Side-chain replacements in an antibody Fv modelled against a Gordonia malaquae toxin

The target, a RelE/ParE family toxin of a type II toxin-antitoxin system: MDPGDWQIVLSDEVDRWWGTLSPADTDRARVAINRLRTLGPRLRMPHSRQLSHSLWELRFRCDNAHQRINYTIDADRRIVTLTRFRKQRNNERNEVRRAQGALTRFQEGEHR

The starting Fv, heavy and light chains: VH: EVQLQQSGPELVQPGASVKISCKTSGYTFIYAFMHWVKQSHGKSLEWIGGILPLNGRTSYKQSFKDKATLTVDKSSSTAYMELNSLTSEDSAVYYCATIIESYWGQGTLVTVSA VL: DILLTQSPAILSVSPGERVSFSCRASQSEDVILHWFQQRINGSPRLLIEYTDELASGIPSRFSGSGSGTDFTLTINSVESEDIADYYCQQSEKDTYTFGSGTKLEIK

Computed backbone of the complex, before any changes:
Amino acid sequence: MDPGDWQIVLSDEVDRWWGTLSPADTDRARVAINRLRTLGPRLRMPHSRQLSHSLWELRFRCDNAHQRINYTIDADRRIVTLTRFRKQRNNERNEVRRAQGALTRFQEGEHR
Amino acid sequence: EVQLQQSGPELVQPGASVKISCKTSGYTFIYAFMHWVKQSHGKSLEWIGGILPLNGRTSYKQSFKDKATLTVDKSSSTAYMELNSLTSEDSAVYYCATIIESYWGQGTLVTVSA
Amino acid sequence: DILLTQSPAILSVSPGERVSFSCRASQSEDVILHWFQQRINGSPRLLIEYTDELASGIPSRFSGSGSGTDFTLTINSVESEDIADYYCQQSEKDTYTFGSGTKLEIK
């Protein structure tokens, strides 16, 4: 049975960023999140890329920039967002490392 | 099954105020702008403004800044629009909507009678 | 604010004909344009997003095109259920604007 929808949980970082968006950019970000909510792990390029076994990158344009939201797929059809960044020429390596750190902290919190 | 259920029709006197409600279900209320749209009889759609329930931030079309006030109640997932100082030109159907996701309320008829 | 002018105000065509709706924006900077259908007594329904992307559940007889200030909605073979008003809509950073509308009539 596949009821279609995944639960999307916004991290504090993504939540705060979300609150800064204009109405139009909020709508653009909602479209991107809705793709993820509907397709979950089936979402592929150009909208999502898997970075490692447990780390994915949601890709979309808003606020005049290429945005990235990093996320992991958790149990019970839950997708947990971790970090958000604006793609720049040379920032991806550092941002992926930052997302991996956030993933580790999330996973450690689950075990407590 | 997203639902946007608006309050019923209003018949009001000139100079009065009216507050229209839009109760929502079936989506995450706080992360979507709730938009309000006016449609006078036989006329085009006119965007009034929107509010983000997450933090209450609003944006208004300039012509509506002194006419409409948008608020939300997060605990009941309900959005509100208050229209003040009503005149016959305010007689219209008013919609709440998450425009791009294409979820629209059924409309609320406001009639300002002499 | 961007003004959206739709022309003509009324289109009257026979079933099966191809019809085009015009929308002109007063400015071309960063216009994001969508098309909506509103049947009599109904709420608006999204048809085309981002100029040319068909919305979910919308029949393929609908299409959109345009760039700069000039945008077009096309129905390649009109059906009786297409009797409605059609609106273009744009968003810029903080505001939304609807066009003046075009009414489609079937002879």

The site comprised the target's helical residues D15, W18, G19, T20, P23 to R28, R30 and V31, with adjoining loop residues L10, L21, S22 and D63. The heavy chain lay against W18, G19, T26 and R30, the light chain reached A24, R28 and D63, and both met P23 and D27. Antibody numbering is sequential along each chain. All structures were modelled, and every outcome is a prediction, not a measurement. Each step altered the template, the best design up to that point.

1. The first step was heavy Y31→F/F33→V, in CDR-H1. Y31 had packed against target L10 and W18 and hydrogen-bonded to D15, while F33 rested on P23 and T26. Binding dropped sharply, per the model. No reliable complex emerged. Losing the tyrosine hydroxyl or the ring at 33 could each have been responsible.

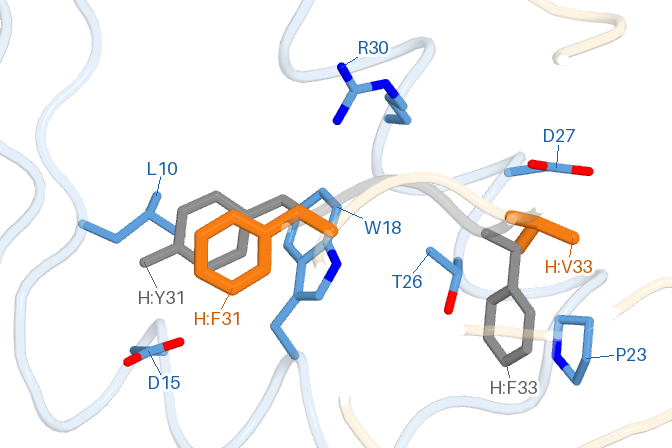
Heavy Y31→F/F33→V near target D15, W18, P23 and T26, with old side chains gray, new ones orange and target residues blue. Each close-up shows one of several predicted models, with close polar atoms joined by dashes; the discussion ignores those that don't recur across predictions.

2. Heavy L54→N/R57→M altered CDR-H2, where L54 had leaned on target W18 and R57 had hydrogen-bonded to the backbone of G19 and L21. Relative to the template, the variant was predicted to bind far worse. Its placement was uncertain, but asparagine offers tryptophan little nonpolar surface, and methionine lacks arginine's hydrogen-bond donors.

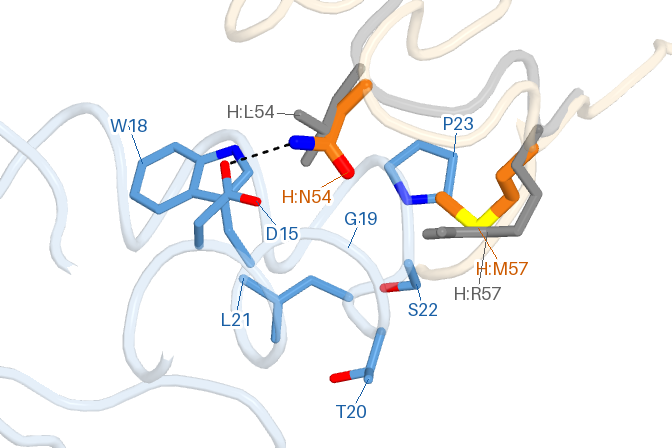
Heavy L54→N/R57→M near target W18, G19 and L21.

3. Heavy H35→G removed a CDR-H1 side chain that had only grazed target P23 and D27. The predicted effect on binding was strongly unfavorable. The Fv could not be positioned with confidence. Such marginal contacts hardly explain the loss, so the histidine may have supported neighboring binding loops.

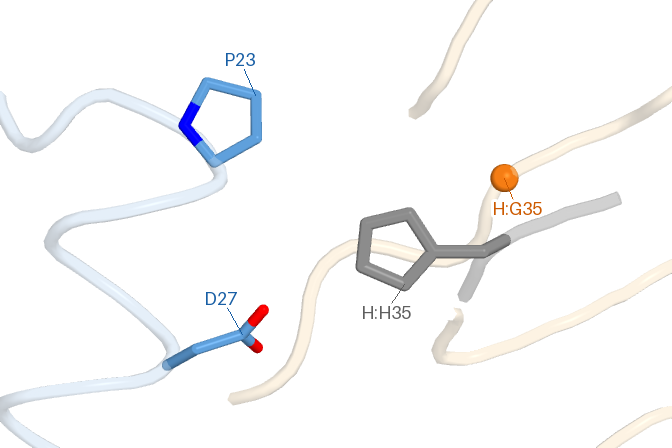
Heavy H35→G near target P23 and D27.

4. Heavy F33→Y/L52→P changed the ring on target P23 and T26, and a CDR-H2 leucine at the fringe of W18, G19 and T26. The variant's modelled hold on the target was much weaker. No dependable arrangement was found. Proline may have distorted the loop, or the added hydroxyl may have fitted poorly.

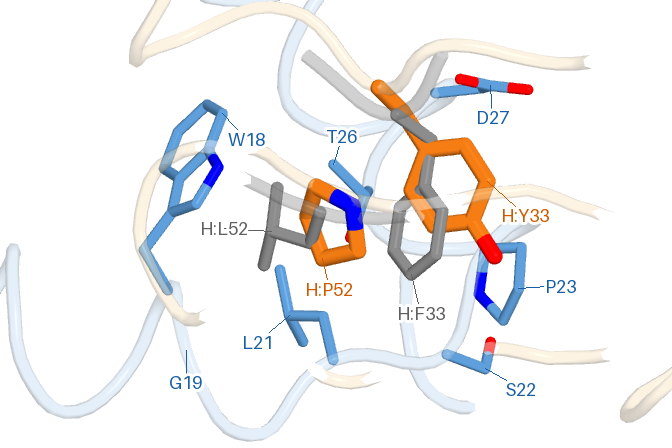
Heavy F33→Y/L52→P laid onto the earlier design's pose, near target W18, G19, P23 and T26.

5. Light I32→M replaced a CDR-L1 residue packed against target R28. Following this change, the Fv was expected to bind about as strongly as before. Methionine kept that contact, suggesting that either nonpolar chain could lie along the arginine. A few contacts appeared elsewhere, around target S22 and P23, but the template stayed unchanged.

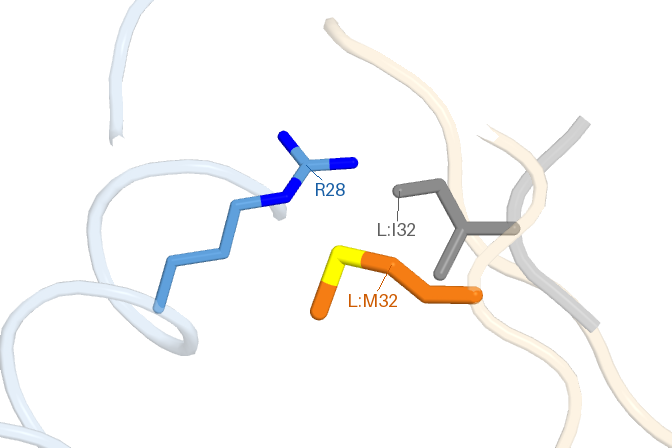
Light I32→M beside target R28.

6. Heavy A32→D/F33→W changed adjacent CDR-H1 residues, the first touching target R30 and the second P23 and T26. Binding rose, per the model, and the variant became the template. D32 formed a salt bridge with R30, while W33 extended the packing to S22 and hydrogen-bonded to T26. Light Y50 also gained contact with target V31. Charge pairing and a broader ring with a hydrogen-bond donor were both plausible contributors.

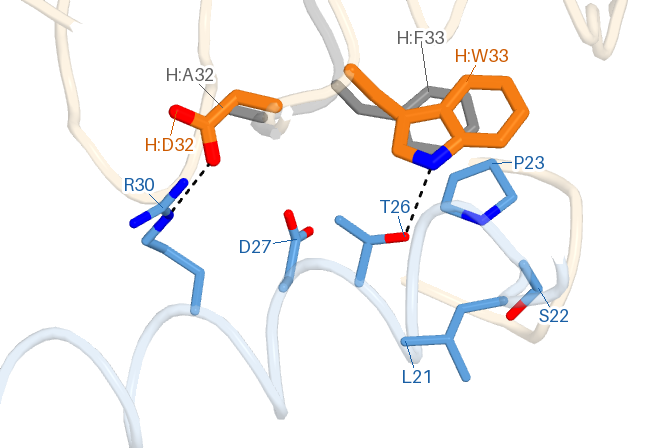
Heavy A32→D/F33→W near target S22, P23, T26 and R30.

7. Heavy E101→F/light D94→S removed an acid from each CDR3. E101 had packed on target R30 and hydrogen-bonded to N34, whereas D94 had merely brushed S22 and P23. The variant was predicted to bind better than the template, and both replacements were kept. Neither new residue made substantial contact, but heavy I99 and I100 now packed on R30. That repacking may have helped, as may shedding negative charge near a site bearing several aspartates.

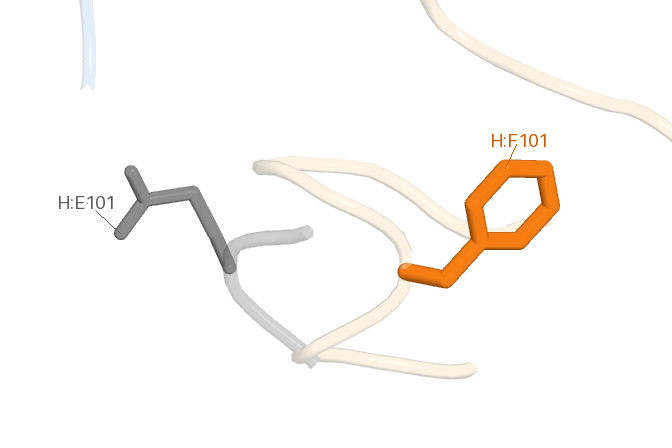
Heavy E101→F, with the old binder laid onto the new pose and no target residue close enough to be drawn.

8. Light I32→A shortened a side chain that by now only skimmed target A24 and R28. The computed effect on binding was favorable, and alanine entered the template. It remained marginal to R28, while light Y96 regained a hydrogen bond to the P23 backbone, lost in the previous step. Since methionine had earlier made no difference, bulk seemed unnecessary here, and trimming it perhaps let the light chain settle.

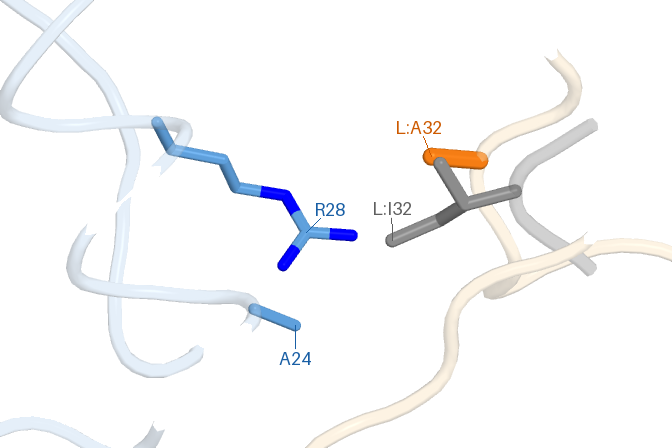
Light I32→A near target A24 and R28.

9. Heavy I100→Y/light Y50→I exchanged residue types between CDR-H3 and CDR-L2. I100 had packed on target D27 and R30, and Y50 on R28 and V31. The variant's predicted hold was weaker. Y100 added contacts with V31 and N34, and light E53 paired with target R35, but I50 no longer reached R28. The extra contacts apparently did not offset that loss or the cost of accommodating a ring at 100.

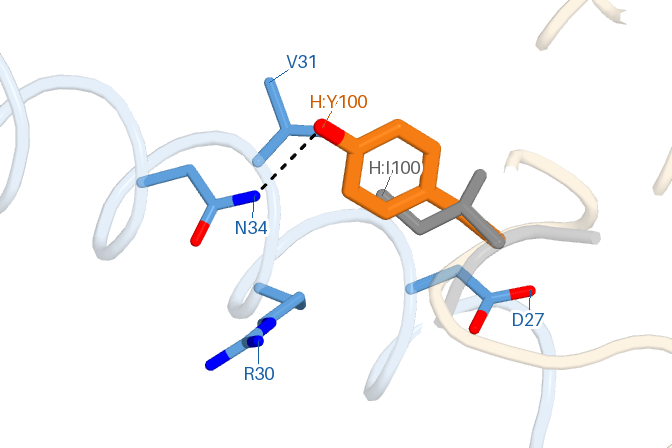
Heavy I100→Y near target D27, R30, V31 and N34.

10. Heavy N55→R/light S94→F enlarged a CDR-H2 residue hydrogen-bonded to the backbone of target G19 and a CDR-L3 residue just bordering S22 and P23. Afterward, the Fv was predicted to bind much more weakly. R55 made a salt bridge with D15 and F94 packed on S22, but the bond from position 55 to G19 was gone. Its loss, or crowding by either large side chain, may have outweighed the gains.

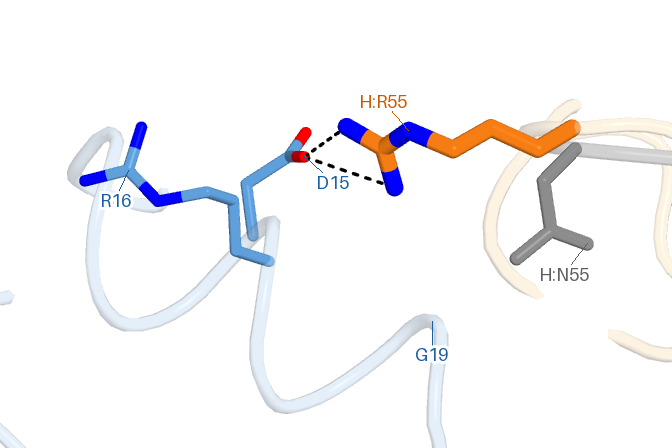
Heavy N55→R near target D15, R16 and G19.

11. Heavy D32→Y/P53→L replaced the salt-bridge partner of target R30 and a CDR-H2 proline with no lasting target contact. Modelled binding fell steeply. No trustworthy complex was obtained. Tyrosine could not supply the charge, and removing proline may also have loosened the loop.

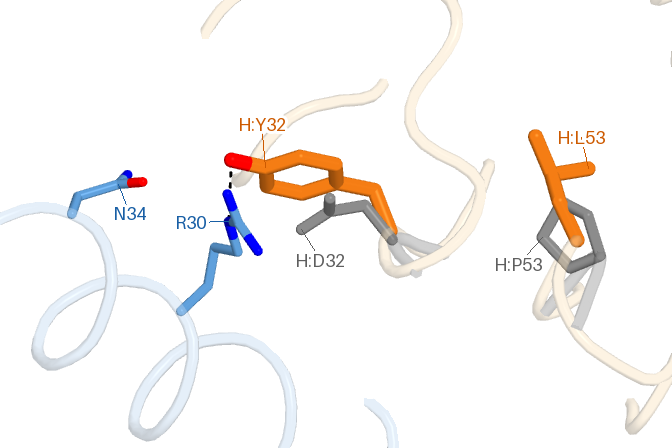
Heavy D32→Y/P53→L near target R30 and N34.

12. Heavy I100→N put a polar group where isoleucine had packed on target D27 and R30. Relative to the template, this variant was expected to bind worse. N100 still touched D27 and made a backbone hydrogen bond with it, but lost R30. Nonpolar packing along that arginine therefore seemed more valuable than the added bond.

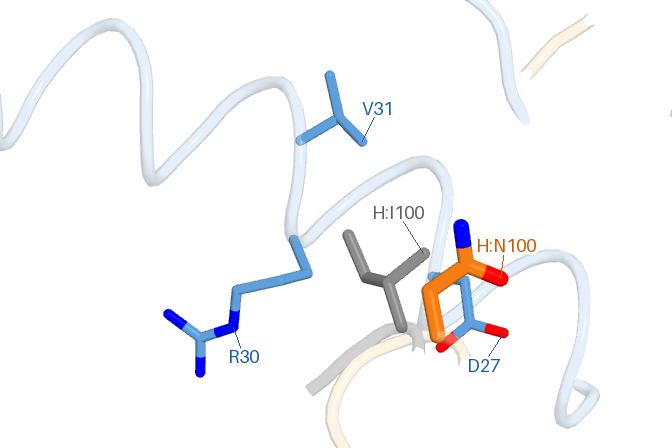
Heavy I100→N near target D27, R30 and V31.

13. Heavy D32→N exchanged the carboxylate paired with target R30 for an amide. The predicted effect was severely unfavorable. N32 scarcely met R30, and light Y50 lost its contact with target V31. Because the two side chains are almost the same size, this step pointed to the negative charge as the essential feature.

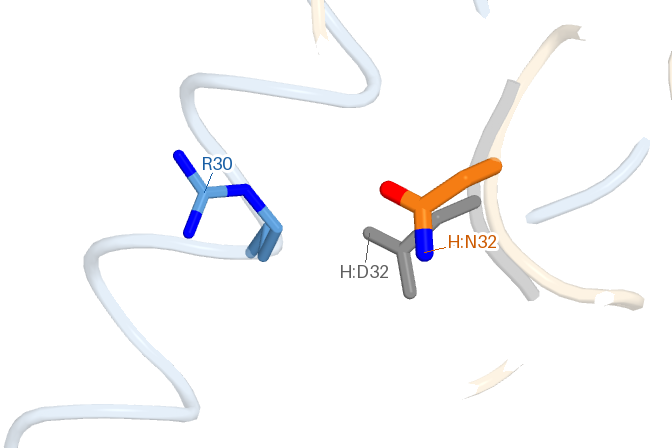
Heavy D32→N beside target R30.

14. Heavy N55→H altered, by itself, the residue bonded to the backbone of target G19. The modelled hold on the target was weaker. Histidine packed against G19 without the hydrogen bond, and a salt bridge from light E53 to target R35 did not compensate. As with arginine in step 10, a larger side chain seemed unable to reproduce asparagine's geometry.

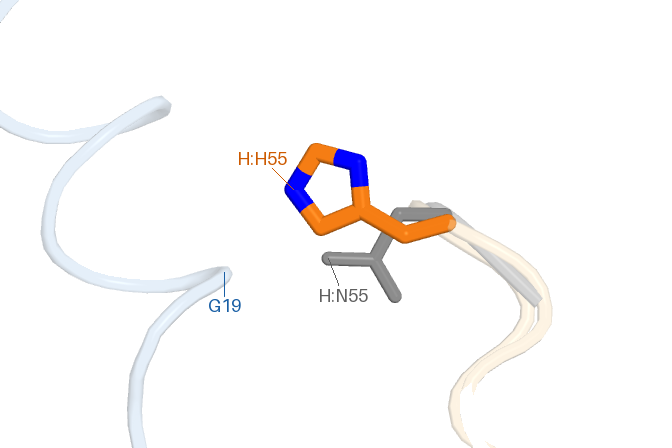
Heavy N55→H beside target G19.

15. Light S94→I enlarged the serine at the edge of target S22 and P23. Following this replacement, the Fv was expected to bind about as well as before, and serine was retained. I94 packed on P23, and light E53 again paired with target R35. Moderate bulk here appeared to be tolerated but unrewarded.

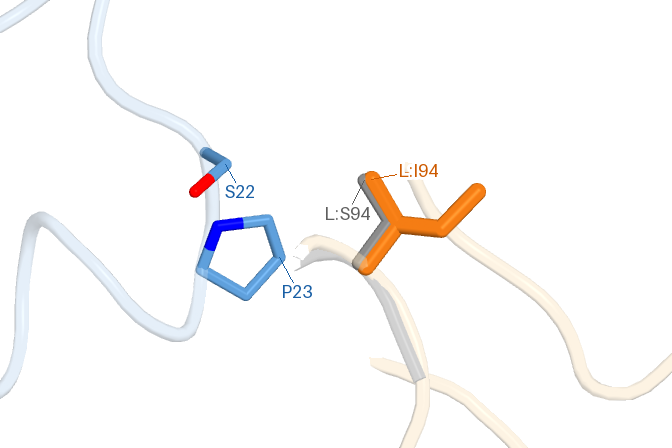
Light S94→I near target S22 and P23.

16. Heavy Y31→F/R57→F changed two polar contacts. Y31 had packed on target L10, D15 and W18, its side chain bonding to D15, while R57 had touched T20 and bonded to the G19 and L21 backbone. Binding dropped greatly, per the model. The Fv's position was left unresolved. Phenylalanine could make none of those side-chain hydrogen bonds, which agreed with steps 1 and 2, although neither position was ever tested alone.

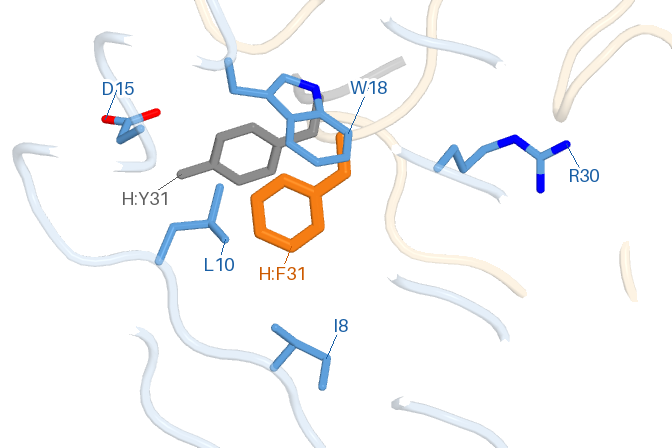
Heavy Y31→F near target L10, D15 and W18.

17. Heavy I100→V/light Y50→W shortened the residue on target D27 and R30 and enlarged the one on R28 and V31. This variant was predicted to bind worse than the template. Both residues kept the same partners, so the contacts did not explain the decline. A subtler mismatch of shape was possible at either position.

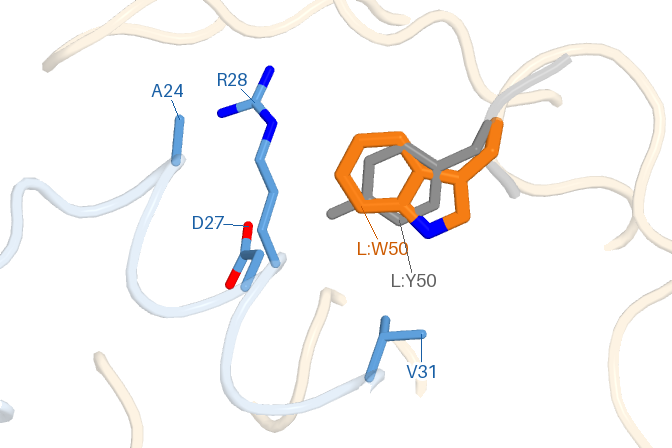
Light Y50→W near target A24, D27, R28 and V31.

18. Light A32→P/Y96→G changed the alanine bordering target R28 and a CDR-L3 tyrosine that had packed on P23 and hydrogen-bonded to D27 and the backbone of P23 and A24. The computed effect was strongly unfavorable. P32 stayed marginal, G96 made no stable contact, and light K93 lost its bonds to target A24 and D25. Removing the tyrosine was the likelier cause, though proline could have contributed.

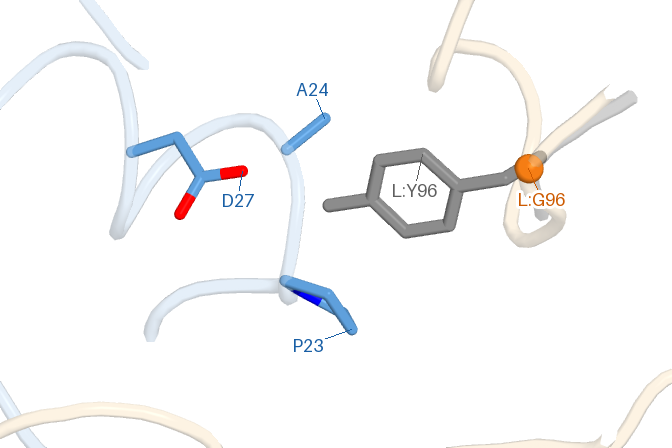
Light Y96→G near target P23, A24 and D27.

The best design was the template from step 8, carrying heavy A32→D/F33→W/E101→F and light I32→A/D94→S. It was predicted to bind far better than the starting Fv, with a confidently modelled interface.

Its sequence: VH: EVQLQQSGPELVQPGASVKISCKTSGYTFIYDWMHWVKQSHGKSLEWIGGILPLNGRTSYKQSFKDKATLTVDKSSSTAYMELNSLTSEDSAVYYCATIIFSYWGQGTLVTVSA VL: DILLTQSPAILSVSPGERVSFSCRASQSEDVALHWFQQRINGSPRLLIEYTDELASGIPSRFSGSGSGTDFTLTINSVESEDIADYYCQQSEKSTYTFGSGTKLEIK

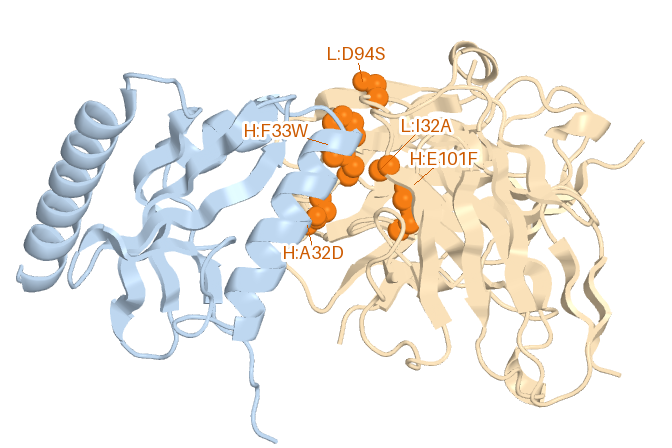
The whole final complex, with the target pale blue, the binder pale orange and side chains that differ from the start as orange spheres.

The predictions favored a binder that met target R30 in two ways: with a carboxylate at heavy 32, and with nonpolar packing from isoleucines at heavy 99 and 100. Around target S22 to D27, they favored aromatic residues able to hydrogen-bond, tryptophan at heavy 33 and tyrosine at light 96, alongside light K93, which paired with target D25 and D63. Heavy Y31 served target D15 and W18, heavy N55 and R57 bonded to the exposed backbone at G19 and L21, and light Y50 covered R28 and V31. Support for Y31, W33, R57, Y50 and Y96 came only from paired replacements, and K93 was never varied.

At the margins, the models preferred alanine at light 32 and accepted serine or isoleucine at light 94. They disfavored neutralizing heavy D32, making heavy I100 polar, enlarging heavy N55 and reducing heavy H35 to glycine, however small its direct contact. New contacts, even salt bridges, brought no predicted advantage in variants that gave up the hydrogen bond from heavy N55 to the backbone of target G19.